# Mutating an antibody Fv against a bacterial ACT domain-containing protein

The target was an ACT domain-containing protein from Pseudomonadota, and the sequence used may represent a single domain of it.

Target sequence: MTATLVVALEVARALHAGDPASQLLRTIRDAGAQLYPMPAFAPGEPGERTFLIEAPPGSEAALCAKLLRMRGVEACYVKPQDAPP

The binder was an antibody Fv, with residues numbered sequentially along VH and VL rather than by an antibody convention.

Starting design: VH: EVQLQESGPSLVKPSQTLSLTCSVTGDSDDVESWSWIRKFPGNKLEYMGYILDNRSTAYHPSLKSRISITRDTSKNQHYLQLSSVTTEDTATYYCANLFLSYWGEGTLVTVSA VL: DIVLTQSPATLSVTPGDSVSLSCRASQSIYYNYHWYQQKSHESPRLLIKYATHKESGIPSRFSGSGSGTDFTLSINSVETEDFGMYFCQQRNIFKPTFGGGTKLEIK

Structure prediction before any mutation:
Amino acid sequence: MTATLVVALEVARALHAGDPASQLLRTIRDAGAQLYPMPAFAPGEPGERTFLIEAPPGSEAALCAKLLRMRGVEACYVKPQDAPP
Amino acid sequence: EVQLQESGPSLVKPSQTLSLTCSVTGDSDDVESWSWIRKFPGNKLEYMGYILDNRSTAYHPSLKSRISITRDTSKNQHYLQLSSVTTEDTATYYCANLFLSYWGEGTLVTVSA
Amino acid sequence: DIVLTQSPATLSVTPGDSVSLSCRASQSIYYNYHWYQQKSHESPRLLIKYATHKESGIPSRFSGSGSGTDFTLSINSVETEDFGMYFCQQRNIFKPTFGGGTKLEIK
């Protein structure tokens, strides 16, 4: 199962860069989750601010609840996926 | 195990629309997102675009005026249309999942008068 | 556009040799880059994703490394099934691009 994460643009830039100072990225990795940036072809596309999270089974909703409290997180929700990236 | 298979014409005339189908079989679900990639003679690969589970699309800027990617979840199929083709569109066309971890077998499309 | 330059264009080796295939980016990229193998008459096969993560079922002799603009796919002790084309790809920031490929062939 995966979660879909949508964040503000400045937060997305830190996630794309793998910025070790990003508390959001650290929280995701500390939960044992993997972050997968969506492809985008141009600035302003929804994919620029959208990420998939593959978390340990059963932990997805709890992780989303935690991430939704963090600065710049606009959405986090769980949806099924048949294969990880 | 997911399997992808491209189908469509192997020969298309200039100015026509190239139309390909990708059929998905195996253990996939309705929320998967799909990509199209092509390989030109000379081993040049191009990521053409994708379609999400909600049918939102994103396309390579050089193709945006003539590409369309659509899907039919009831048939487990997704489609590529490329209009106004020229001989420069001759390539092997692949379908794949969004993150390119599963690829179809590929189909050679030749654009020739 | 981020241009990926792969070198050498062709690498001739004997089975058992260890090799390194180079991919250089025209600007710094982070971790959203990947390596593919394509054998004759087959579709591309993902080997290494997100810089260093081996895809499921890929032999331990394959590894990815690098930083900044210089990235390497290493194959320790090449086997006969490893001959074919190798492509790098980036999906960082915008407009995913592929390198031009390196052909690994038997000497």

The site on the target ran along a strand from Q34 to P37 and into a largely nonpolar loop from M38 to P43. Around this stretch lay helical residues L15 to A17 with the adjoining G18, E48 in another helix, and strand residues L52 and K79.

Every structure and outcome here was computed, and none was confirmed by experiment. Each variant was built on the best design so far and compared with it, beginning with the starting design.

## VL N92I

In the prediction, VL N92I made binding much weaker. The asparagine, in CDR-L3, had only grazed target H16, and with isoleucine the Fv could not be placed reliably on the target. So slight a contact did not explain the loss, although the polar amide may have supported the loop's shape in a way that a branched hydrocarbon could not. The mutation was dropped.

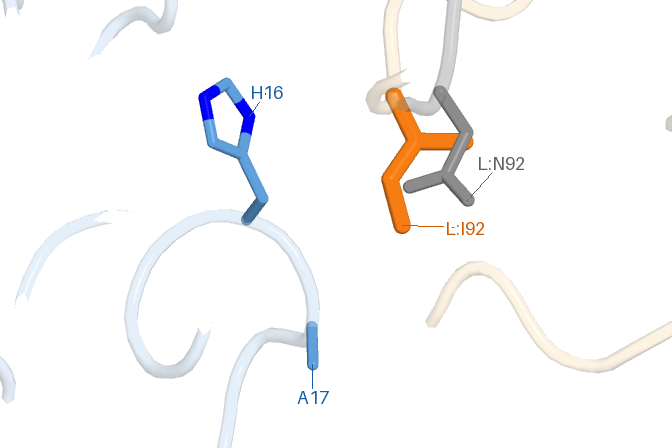
VL N92I is shown near target H16 and A17, with the old side chain gray, the new one orange and target residues blue. Each close-up shows one of several predicted models, with close polar atoms joined by dashes; the discussion ignores those that don't recur across predictions.

## VH Y102R

After VH Y102R, the binder showed a loss in predicted affinity relative to the starting design. Neither tyrosine nor arginine at this CDR-H3 position kept a consistent contact with the target. The differences appeared in CDR-L1, where VL Y30 gained a contact with target G18 while VL Y31 lost its own, along with its hydrogen bond to the backbone of target L15. The effect was therefore probably indirect, perhaps passed on through the pairing of VH and VL. The tyrosine stayed.

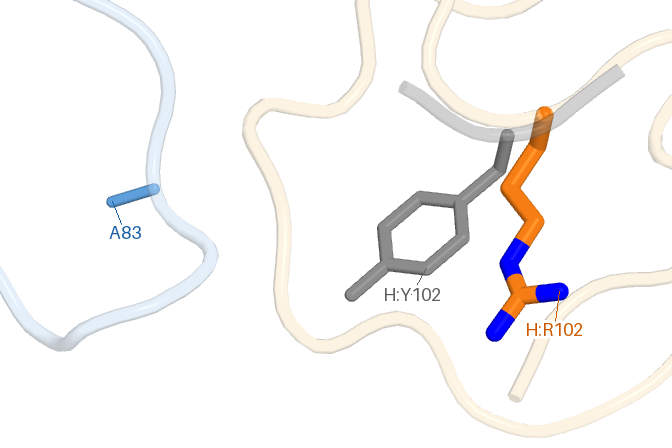
VH Y102R is shown with target A83.

## VL Y30S and Y50M

Under VL Y30S and Y50M, predicted affinity for the target went up. In CDR-L1, Y30 had rested against target A17, whereas the smaller serine formed a hydrogen bond to that residue's backbone. In CDR-L2, methionine kept the tyrosine's contact with target Y36, offering a flexible nonpolar chain to the ring.

Nearby, VL N32 gained a contact with target P37, VL I93 reached target H16, and VL H53 formed a hydrogen bond to target Q34. Removing the bulky rings may have let VL settle closer, but neither mutation was tried alone, so the credit could not be divided. Both were carried forward in what became the best design so far.

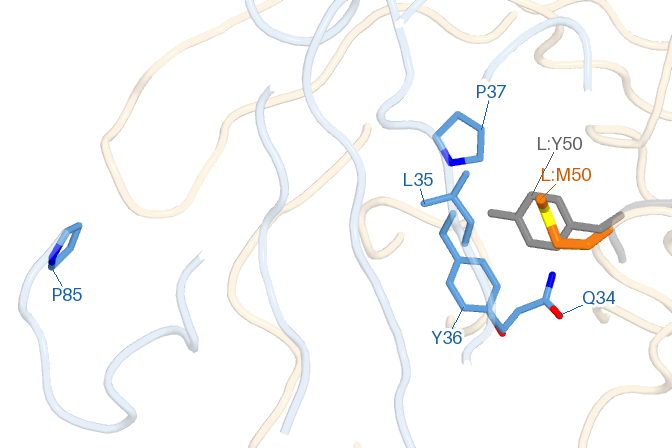
VL Y50M is shown with target Q34, L35, Y36, P37 and P85.

## VL Y31N and I93G

If tested, VL Y31N with I93G would be expected to come out far behind the best design so far. Y31, in CDR-L1, had hydrogen-bonded to the backbone of target L15 and lain against G18 and P37. Asparagine made no lasting contact, and neighboring VL S30 lost its hydrogen bond to target A17.

In CDR-L3, glycine gave up the isoleucine's packing against target H16 and merely brushed H16 and A40. A new salt bridge between VL K49 and target E54 evidently did not compensate. Either mutation could have contributed, and neither was kept.

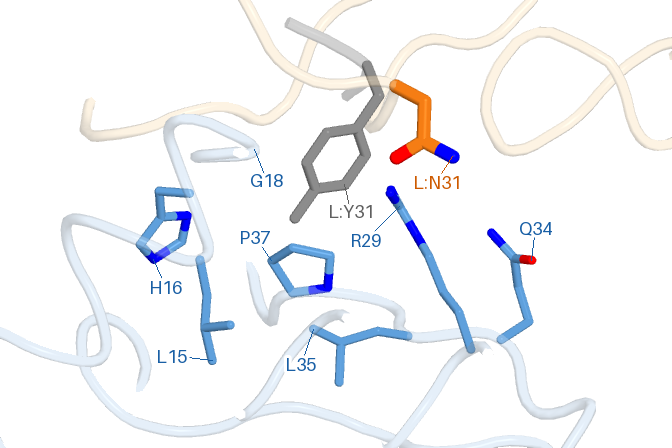
VL Y31N is shown with target L15, H16, G18, R29, Q34, L35 and P37.

## VL F94G

By this prediction, VL F94G left binding about the same. The CDR-L3 phenylalanine had spread across target A40 to P43 and E48, while glycine only skimmed A40 and F41. The backbone hydrogen bond between VL K95 and target A40 also disappeared, although VL S30 added a contact with target A17. The ring apparently contributed less than its broad footprint suggested. With no gain, the mutation was not adopted.

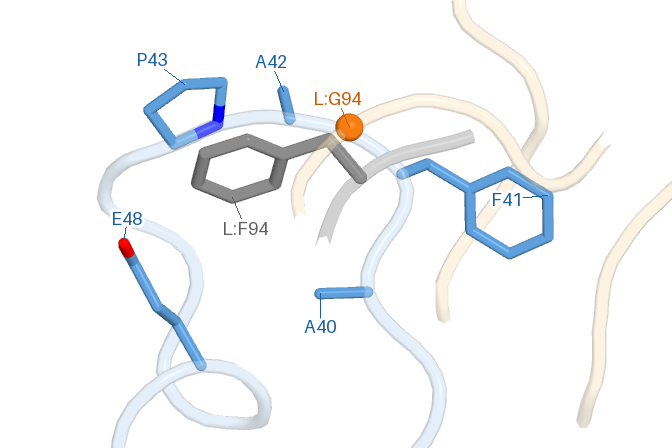
VL F94G is shown with target A40 to P43 and E48.

## VL Y31N and F94M

After VL Y31N and F94M, predicted affinity fell far below that of the best design so far. No dependable bound arrangement emerged, so the new contacts could not be read. The pair removed the tyrosine that reached target L15, G18 and P37, and the ring that covered the target loop. Since even glycine had been tolerated at VL 94, Y31N was the likelier cause. Both mutations were discarded.

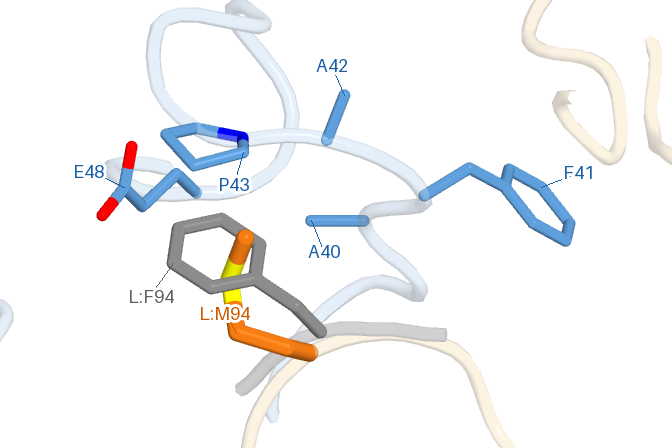
VL F94M is shown with target A40 to P43 and E48.

## VL F94L

Under VL F94L, predicted affinity held roughly steady. Leucine retained the contacts with target A40, A42 and P43 but lacked those with F41 and E48. An aliphatic side chain thus seemed an adequate partner for the alanines and proline, though it offered no advantage here. Phenylalanine remained in place.

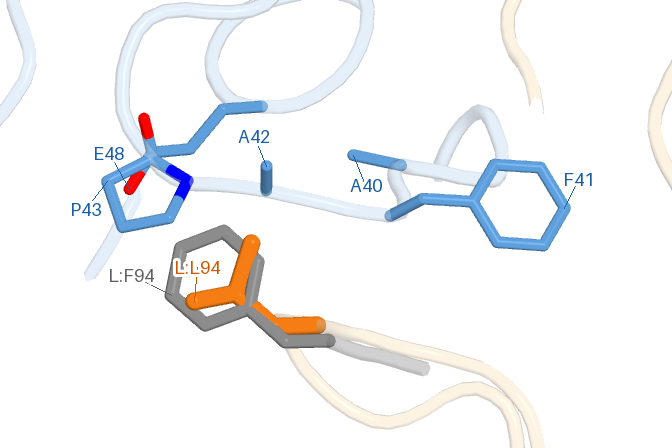
VL F94L is shown with target A40 to P43 and E48.

## VH A58Y and VL P96V

VH A58Y with VL P96V would be expected to finish well behind the best design so far in a test, by a large margin. Both the CDR-H2 alanine and the CDR-L3 proline had lined the pocket around target F41, together with VH Y47, Y50, H60 and P61. The mutated Fv had no trustworthy placement. Tyrosine may have crowded the pocket, or losing the proline may have loosened its wall. The pair was set aside.

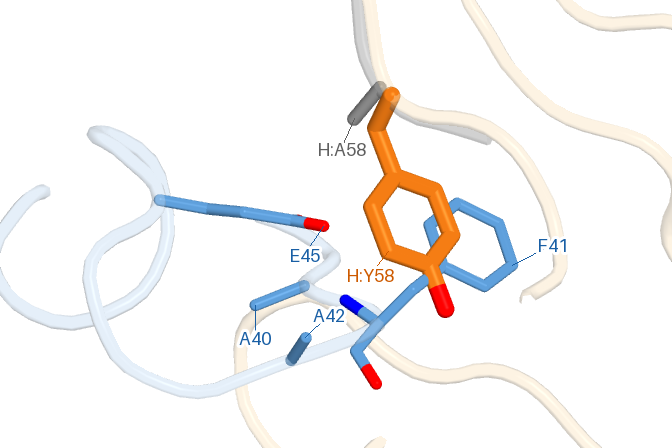
VH A58Y, laid onto the earlier design's pose, is shown with target A40, F41, A42 and E45.

## VH L98E

The prediction for VH L98E was much weaker binding. This CDR-H3 leucine had sat against target M38 and P39, and glutamate left them to touch target L52. VH D30 picked up a contact with target M1, and VH E32 with L52 and K79, while VL F94 lost target F41. A carboxylate is costly to strip of water, and this greasy patch probably gave it little in return. Leucine was retained.

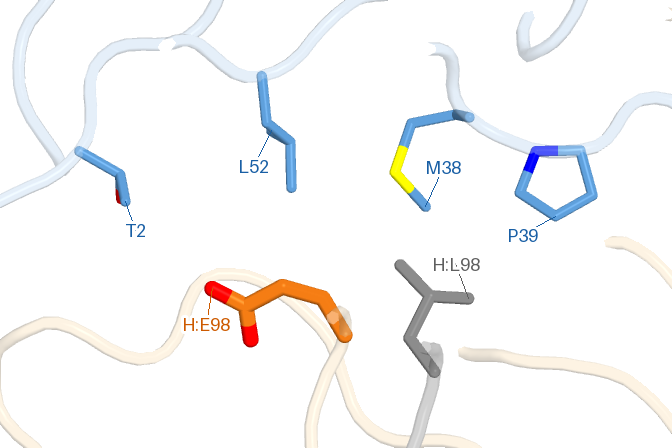
VH L98E is shown with target T2, M38, P39 and L52.

## VL Y31N

After VL Y31N alone, the binder showed a large loss in predicted affinity. Again the contacts with target L15, G18 and P37 vanished, as did the hydrogen bond from VL S30 to target A17. VL K49 paired with target E54 and VL H53 leaned on target Q34, without rescuing the result.

This mutation was therefore sufficient to account for the large losses in the earlier pairs containing it. Asparagine can form hydrogen bonds, but it probably lacked the tyrosine's reach and flat packing surface. It was not kept.

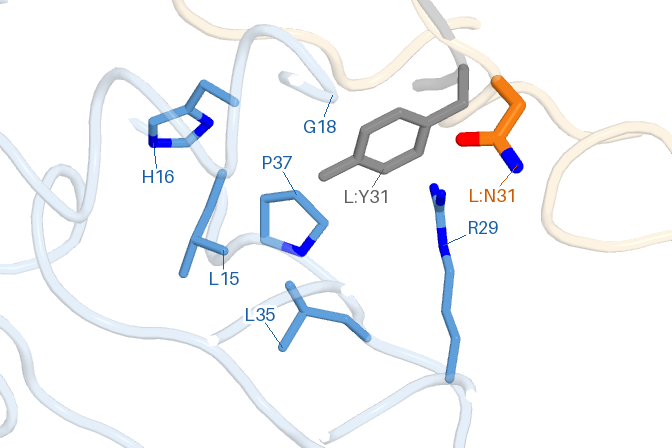
VL Y31N is shown with target L15, H16, G18, R29, L35 and P37.

## VH D53Q and VL K49W

Under VH D53Q and VL K49W, predicted affinity dropped steeply. The CDR-H2 aspartate had formed a salt bridge with target K79, which neutral glutamine exchanged for glancing contacts with target P80 and D82. In the VL framework, tryptophan kept the lysine's contact with target Y36 and added Q34. Losing the charge pair was a plausible cause, but a cost from the bulky tryptophan could not be excluded. Neither mutation went forward.

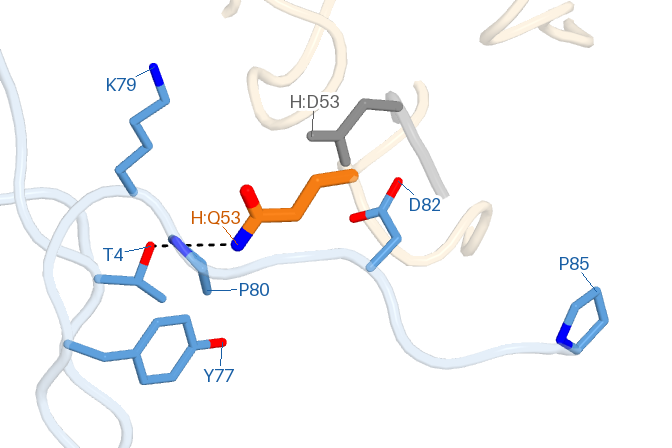
VH D53Q is shown with target T4, Y77, K79, P80, D82 and P85.

## VH Y50E and VL F94M

If tested, VH Y50E with VL F94M would be predicted to trail far behind the best design so far. VH Y50, in CDR-H2, had hydrogen-bonded to the backbone of target P39 while its ring pressed against P39 and F41. VL F94 had covered the same target loop, and with both replaced the modelled complex was too uncertain to interpret. Given the tolerance seen at VL 94, suspicion fell on placing a charge beside target F41, though this was not isolated. The pair was rejected.

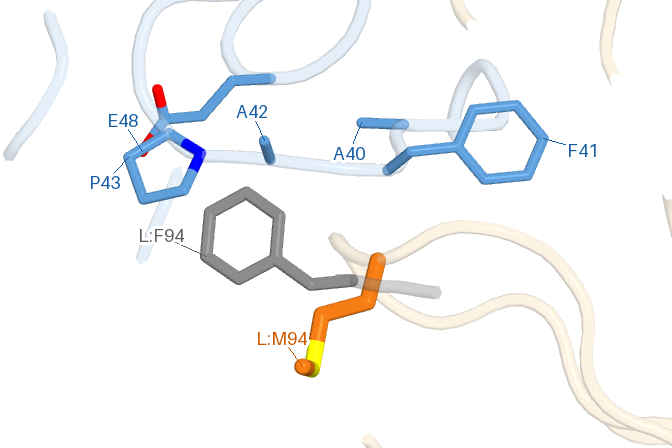
VL F94M, laid onto the earlier design's pose, is shown with target A40 to P43 and E48.

## VL Y31L and I93F

In this prediction, VL Y31L and I93F weakened binding greatly. Leucine held none of the tyrosine's contacts with target L15, G18 and P37. Phenylalanine replaced the isoleucine's packing against target H16 with only faint contacts to H16, A40 and E48.

The Fv moved on the target, bringing VH F99 and VL M50 against target P37 and VL K49 into a salt bridge with target E54, while VL S30 lost its hydrogen bond. Nonpolar character alone seemed insufficient at VL 31, although I93F may have shared the blame. Neither was retained.

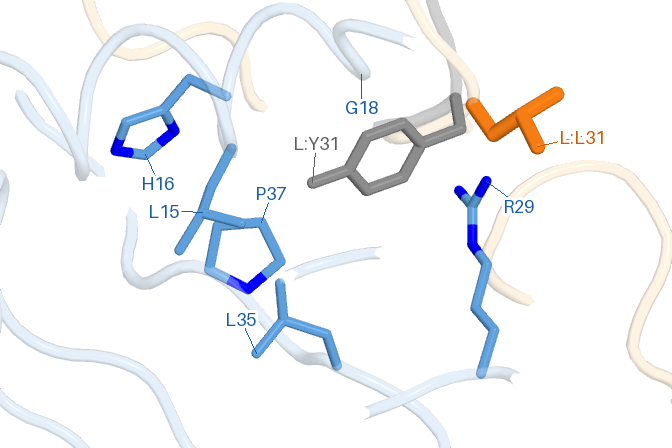
VL Y31L is shown with target L15, H16, G18, R29, L35 and P37.

## VL F94I

After VL F94I, the binder showed a gain in predicted affinity over the best design so far. Isoleucine kept the contacts with target A42, P43 and E48 while releasing A40 and F41, and VL S30 came to rest against target A17.

The contacts did not clearly explain why isoleucine helped when leucine and glycine had not. Its branching next to the backbone may have steadied CDR-L3 while preserving useful packing. The mutation was carried forward, making this the best design so far.

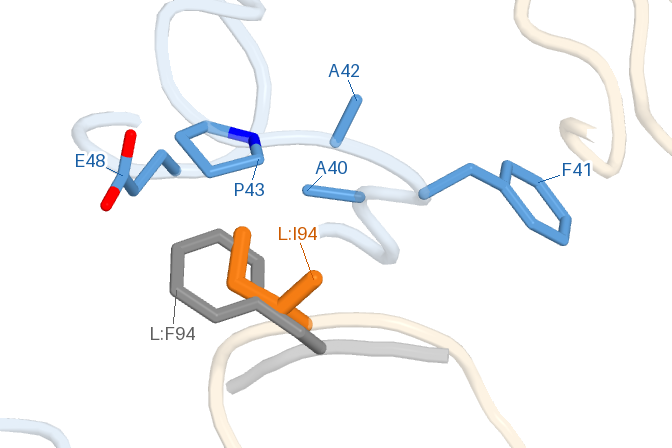
VL F94I is shown with target A40 to P43 and E48.

## VH L52F and VL P96A

Under VH L52F and VL P96A, predicted affinity went down sharply. In CDR-H2, phenylalanine kept the leucine's contact with target M38 and added target T4 and L52, but in CDR-L3 alanine lost the proline's hold on target F41.

The Fv sat differently, with new contacts from VH L98 to target L52, VH F99 to target T2, and VL K49 to target E54. Meanwhile VL Y31 lost target P37, and VL I94 lost target A42 and E48. Either the larger ring or the missing proline could have displaced the binder. Both mutations were dropped.

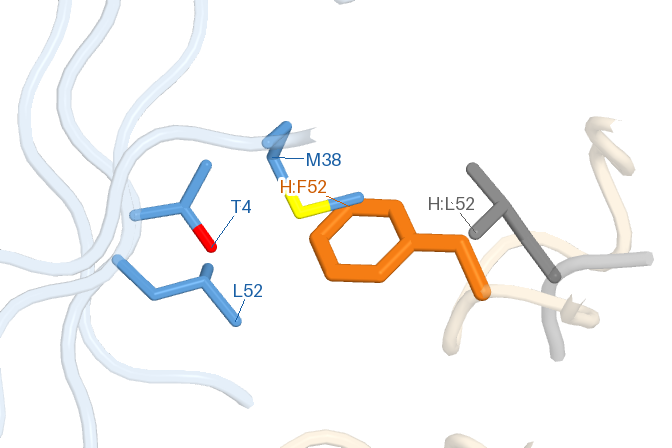
VH L52F is shown with target T4, M38 and L52.

## The final design

The best design overall carried VL Y30S, Y50M and F94I, with VH unchanged. It was predicted to bind far better than the starting design, and its interface was modelled with confidence.

Final design: VH: EVQLQESGPSLVKPSQTLSLTCSVTGDSDDVESWSWIRKFPGNKLEYMGYILDNRSTAYHPSLKSRISITRDTSKNQHYLQLSSVTTEDTATYYCANLFLSYWGEGTLVTVSA VL: DIVLTQSPATLSVTPGDSVSLSCRASQSISYNYHWYQQKSHESPRLLIKMATHKESGIPSRFSGSGSGTDFTLSINSVETEDFGMYFCQQRNIIKPTFGGGTKLEIK

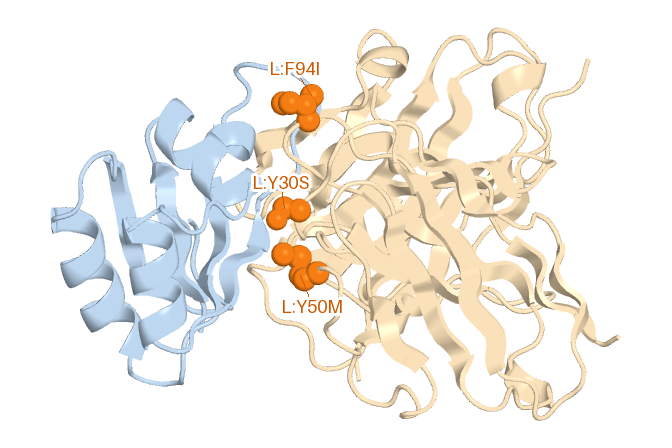
The final complex is shown with the target pale blue, the binder pale orange and the side chains that differ from the start as orange spheres.

## What the predictions favored against this target

The predictions favored enclosing target F41 with VH Y47, Y50, A58, H60 and P61 and VL P96, and meeting target M38 and P39 with nonpolar side chains, particularly VH L98. They also favored tyrosine at VL 31, long enough to bond to the target L15 backbone while covering G18 and P37. An aspartate at VH 53 facing target K79 appeared worth keeping, though it was only changed as part of a pair.

The gains came from smaller replacements for aromatic rings in VL. These were serine at 30 by the target A17 backbone together with methionine at 50 against target Y36, and isoleucine at the tolerant position 94 against target A42, P43 and E48.

The predictions argued against acidic residues on the nonpolar patch, shorter side chains at VL 31 and, on evidence from pairs only, remodelling the pocket around target F41. They also disfavored VL N92I and VH Y102R, even though those positions made little or no contact with the target.